The binder covered a surface of β-strands and adjoining loops on a DUF317 domain-containing protein from Streptomyces, where aromatic side chains lay among charged and polar ones. It was a 116-residue nanobody, numbered here sequentially rather than by an antibody scheme. All structures and effects on binding were computed from predicted interfaces, not measured.

Target sequence: MWFETSPRHLAGRGDPRHITQALRAAGWSNHSDPDYPHVILASPDQRYALALEPENESYSKWWRISCTSDTENWYAQFGGNTPVEILAGFTDALLAPIPQTAPDVWSTLTAAGWSYTRDERGHELAEHPDGIMQLRRWNRTTSWNTGFIACALLPDSLGGQETVWEAHLGNAPHLAAAFATALVDPAPVARAEFDVPHSHLVTQKPGGRQGNDLAKQHAARLAQARAAAVRNRRTALTTQPIPSSAPAAPIAAGPRR

Starting binder, the first running best: QVQLQESGGGLVQAGGSLRLSCAASGNLSSFDDLGWYRQAPGKEREFVAGIDSFQTKYADSVKGRFTISRDNAKNTVYLQMNSLKPEDTAVYYCAATRMRSSAEYWGQGTQVTVSS

## Candidate 1: F54M

The binder bearing F54M was predicted to underperform the running best. F54, in CDR2, had rested against the target's Y75, whereas the methionine variant could not be placed reliably. A flexible chain may have been a poor substitute for a flat ring beside this tyrosine.

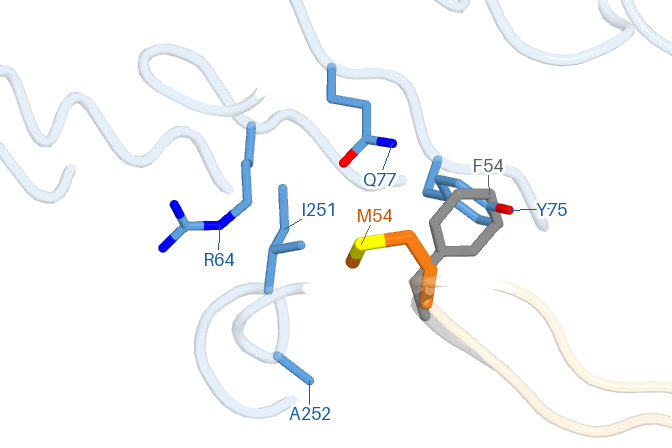
F54M near target R64, Y75 and Q77, with the old side chain gray, the new one orange and target residues blue. Dashes in these pictures mark polar contacts in a single prediction; the text follows the consensus of the predictions, so the two can differ.

## Candidate 2: G50R+D52Y

Carrying G50R+D52Y, the binder formed a much weaker predicted interaction than the running best. In CDR2, G50 had grazed the target's W144 and D52 had lain against it. No dependable binding geometry emerged, perhaps because the larger side chains crowded the tryptophan.

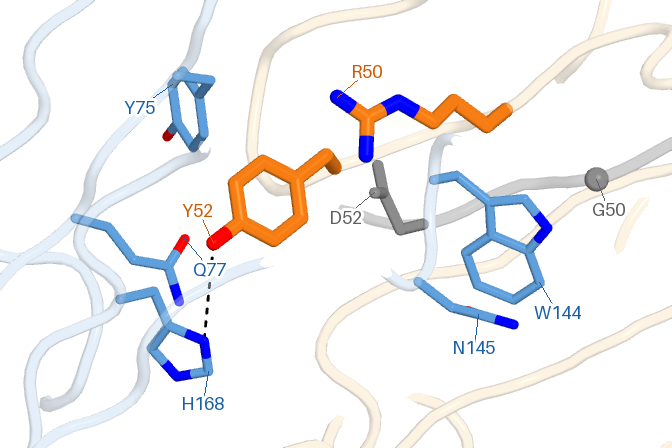
G50R+D52Y beside target Y75, W144 and N145.

## Candidate 3: R100Y

The R100Y variant was modelled as binding far less tightly than the running best. R100, in CDR3, had formed a salt bridge with target E166, contacted C151 and hydrogen-bonded to T163 and, through its backbone, R136. Tyrosine could not supply the charge pairing, and in this setting no convincing alternative arrangement appeared.

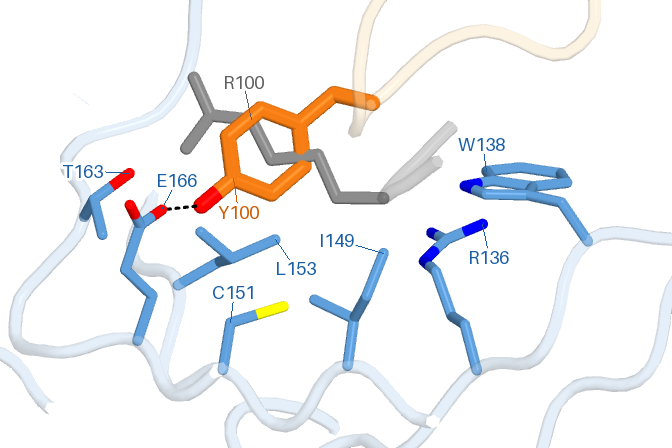
R100Y among target R136, C151, T163 and E166.

## Candidate 4: F54L

With F54L, the binder was expected to bind much less tightly, and its position became uncertain. Leucine kept the hydrophobic character of F54, so contact with target Y75 seemed to depend on the ring's shape as well.

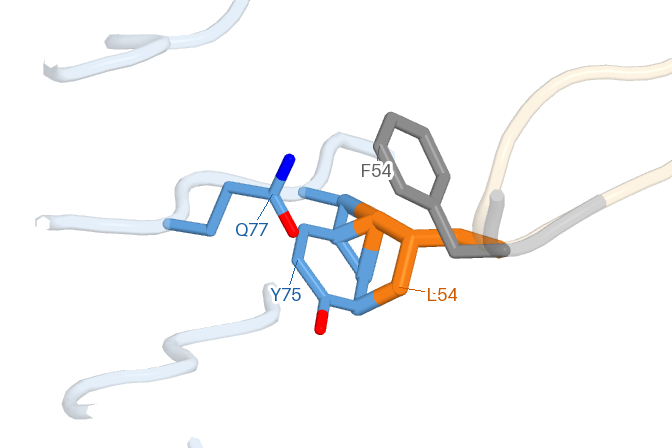
F54L next to target Y75 and Q77.

## Candidate 5: R100M+S102R

With R100M+S102R present, the binder's predicted hold loosened sharply, leaving no trustworthy model of the complex. Methionine removed the charge that had paired with target E166. S102, also in CDR3, had sat against target H123 and hydrogen-bonded to R121 and R136, so an arginine there may have met both crowding and repulsion. The two effects could not be separated.

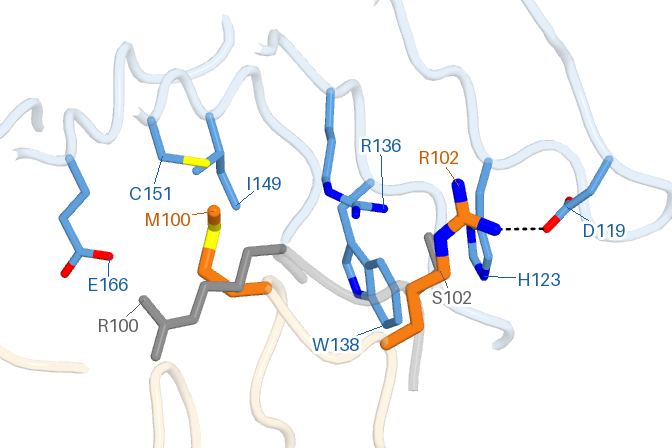
R100M+S102R with target H123, R136 and E166.

## Candidate 6: S101D

The binder bearing S101D was predicted to perform about like the running best. Serine and aspartate at this CDR3 position both only brushed target R136, so the added negative charge gained no salt bridge. The swap was not kept.

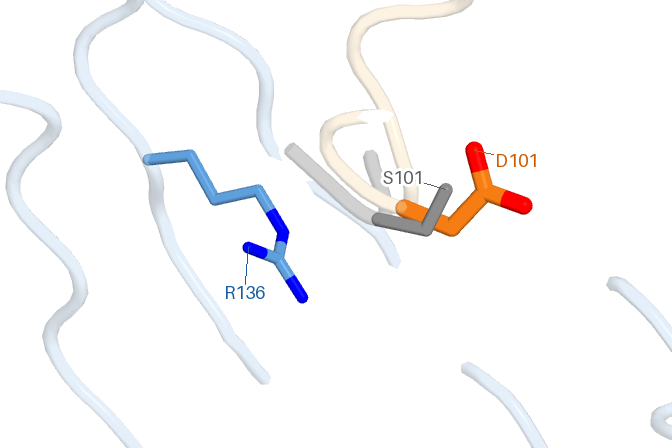
S101D near target R136.

## Candidate 7: I51W+F54I

Carrying I51W+F54I, the binder had a far weaker computed interaction than the running best and no well-defined placement. I51 had made only glancing contact with target W144, and tryptophan may have been too bulky for this part of CDR2. Isoleucine also removed the ring facing target Y75, a loss already unfavorable in the single swaps.

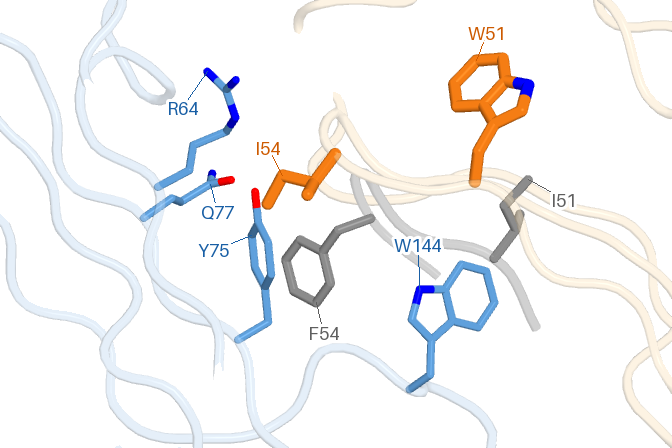
I51W+F54I near target Y75 and W144.

## Candidate 8: D33W+S101Y

The D33W+S101Y variant was predicted to bind much less tightly than the running best, and its orientation was unresolved. D33, in CDR1, had formed a salt bridge with target R140 and hydrogen bonds to W144 and N145. A large indole plausibly disrupted this polar site, although tyrosine at the peripheral position 101 may have contributed.

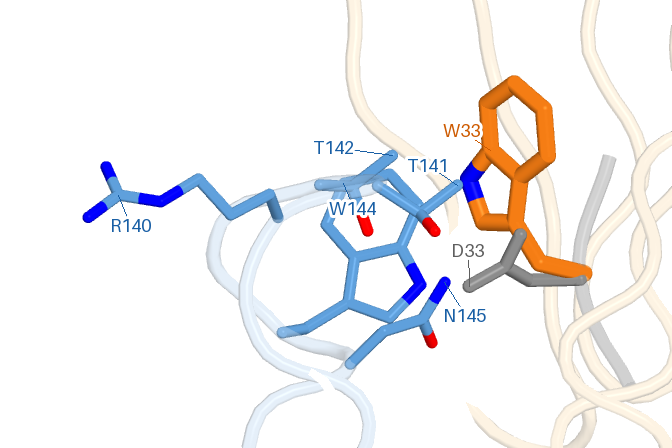
D33W against target R140, W144 and N145.

## Candidate 9: G50L

With G50L, the binder was expected to bind far less tightly, and it could not be docked with confidence. Although G50 had scarcely contacted target W144, its lack of a side chain probably left room for the tryptophan to settle among binder F47, D52 and K57.

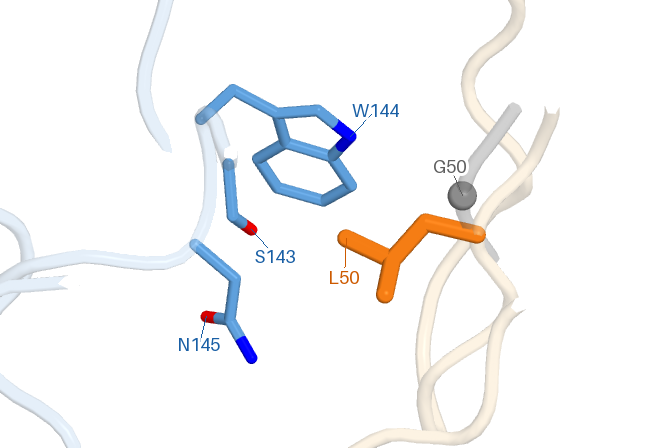
G50L beside target S143, W144 and N145.

## Candidate 10: D32E+M99I+S102V

With D32E+M99I+S102V in place, the modelled hold loosened greatly, and no reliable complex formed. D32, in CDR1, had hydrogen-bonded to target H168 close to the like-charged E166, and M99, in CDR3, had lain against target W138, N145 and I149. The swaps lengthened the acid, replaced methionine with a shorter, branched chain and removed the hydroxyl of S102. Any of these could have been responsible.

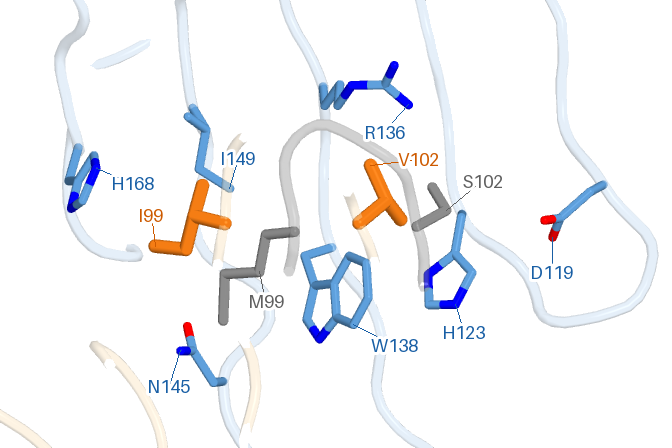
M99I+S102V among target H123, R136, W138 and I149.

## Candidate 11: R100Y+S102P

The binder bearing R100Y+S102P was predicted to outperform the running best, and replaced it. The binder shifted on the target. In place of the arginine's salt bridge, Y100 lay against target I149, E166 and A167 and hydrogen-bonded to Q77 and the backbone of H168. P102 gave up the serine's hydrogen bonds but nestled against target H123 and W138.

Binder M99 moved from target W138 to Q77 and H168, the R98 backbone bonded to target R140, and D32 no longer sat close to target E166. Because R100Y alone had fared very poorly, proline probably shaped CDR3 so that the tyrosine could fit. S102P was never tested alone.

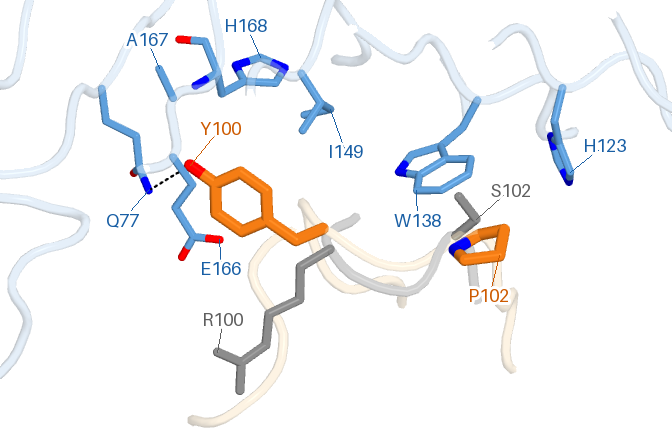
R100Y+S102P with target Q77, H123, W138, I149 and H168, the old binder laid onto the new pose.

## Candidate 12: T97S

Carrying T97S, the binder formed a stronger predicted interaction than the running best, and the swap was kept. In the shifted complex, T97 of CDR3 had pressed against target R140 and T142, whereas serine hydrogen-bonded to T142. Removing the methyl group may have let the hydroxyl approach this loop more favorably. Binder Y37 also bonded to the target's T142 backbone and Q55 reached W144, while binder E104 lost a hydrogen bond to T141.

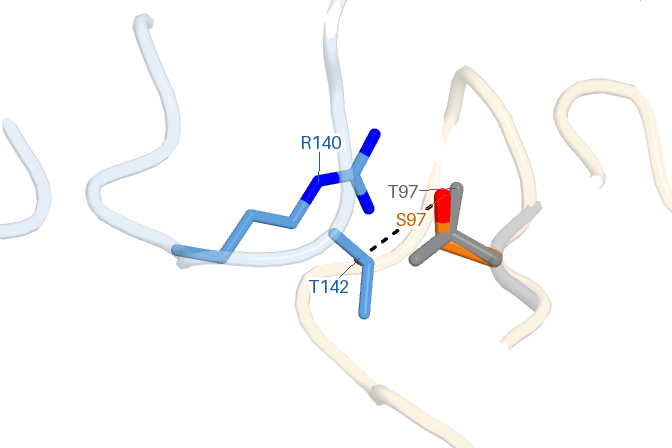
T97S beside target R140 and T142.

## Candidate 13: S53M+Y100K

The S53M+Y100K variant was computed to bind far less tightly than the running best. In CDR2, methionine leaned on target K61 and R64, where serine had made little contact. K100 formed a salt bridge with target E166 but lost the tyrosine's contacts with Q77, I149, A167 and H168. The new contacts of binder Y37 and Q55 also vanished. Charge pairing seemed a poor exchange for the ring's fit, although S53M may have shared the cost.

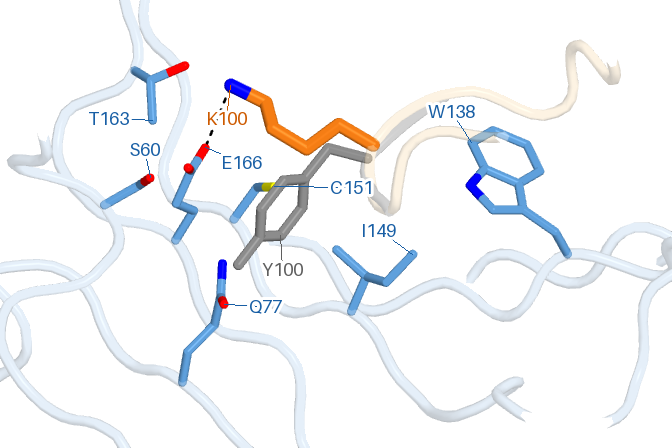
Y100K among target Q77, I149 and E166.

## Candidate 14: D33S+M99Y+S101E

With D33S+M99Y+S101E, the binder was expected to bind more tightly, and it became the running best. D33 had by then lost its salt bridge and was hydrogen-bonding to target S143 and W144. The smaller serine bonded to W144, N145 and the T142 backbone, suggesting that this site did not require a charge.

Y99 kept methionine's contacts with target Q77, H168 and W138 and extended its ring to Y75. E101, like serine, bonded to target R140 through its backbone. The binder's D32 backbone gained a hydrogen bond to target N145, while Y37 lost its bond to T142. No single swap could be credited.

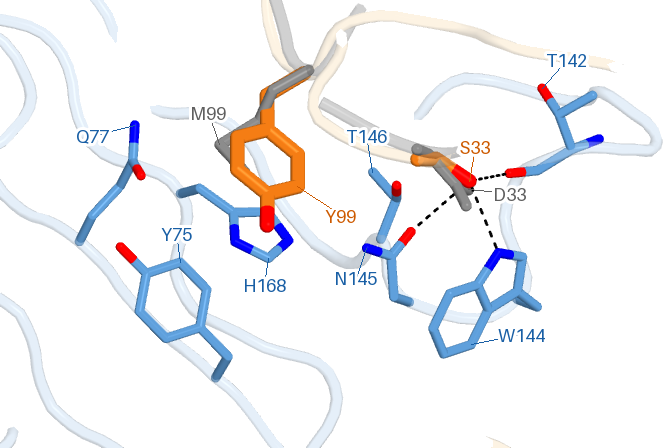
D33S+M99Y with target Y75, Q77, T142, W144 and N145.

## Final design and target preferences

The best design overall carried D33S+T97S+M99Y+R100Y+S101E+S102P. It was predicted to bind far better than the starting binder, with a confidently modelled interface.

Final sequence: QVQLQESGGGLVQAGGSLRLSCAASGNLSSFDSLGWYRQAPGKEREFVAGIDSFQTKYADSVKGRFTISRDNAKNTVYLQMNSLKPEDTAVYYCAASRYYEPAEYWGQGTQVTVSS

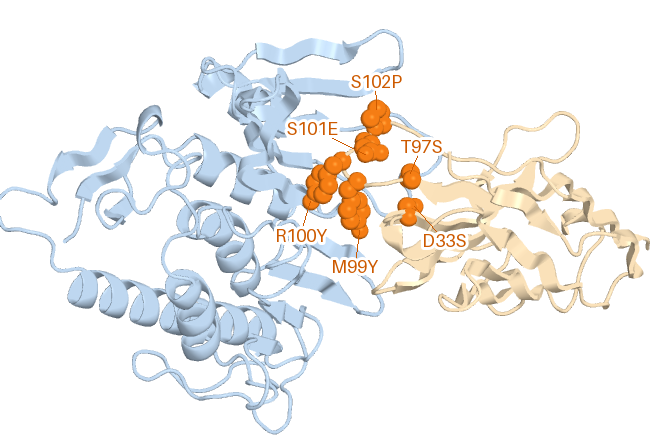
The final complex, with the target pale blue, the binder pale orange and side chains that differ from the start as orange spheres.

The predictions favored aromatic rings against the target's strands: binder F54 on Y75, Y99 across Y75, Q77 and H168, and Y100 on I149, E166 and A167. Y100 was favored only together with P102, which sat against target H123 and W138. Along the target loop from R140 to N145, they favored small hydrogen-bonding side chains at binder positions 33 and 97, supported by framework Y37 and W106 and by CDR3's E104. Binder F47, D52, Q55 and K57 surrounded target W144, with G50 apparently leaving it room. Position 101 tolerated serine or an acid.

They disfavored aliphatic replacements for F54, added bulk at position 50 and changing R100 to tyrosine without the proline. Large residues at binder positions 33, 51 and 52, and lysine in place of Y100, also appeared in much weaker predicted complexes, though only alongside other swaps.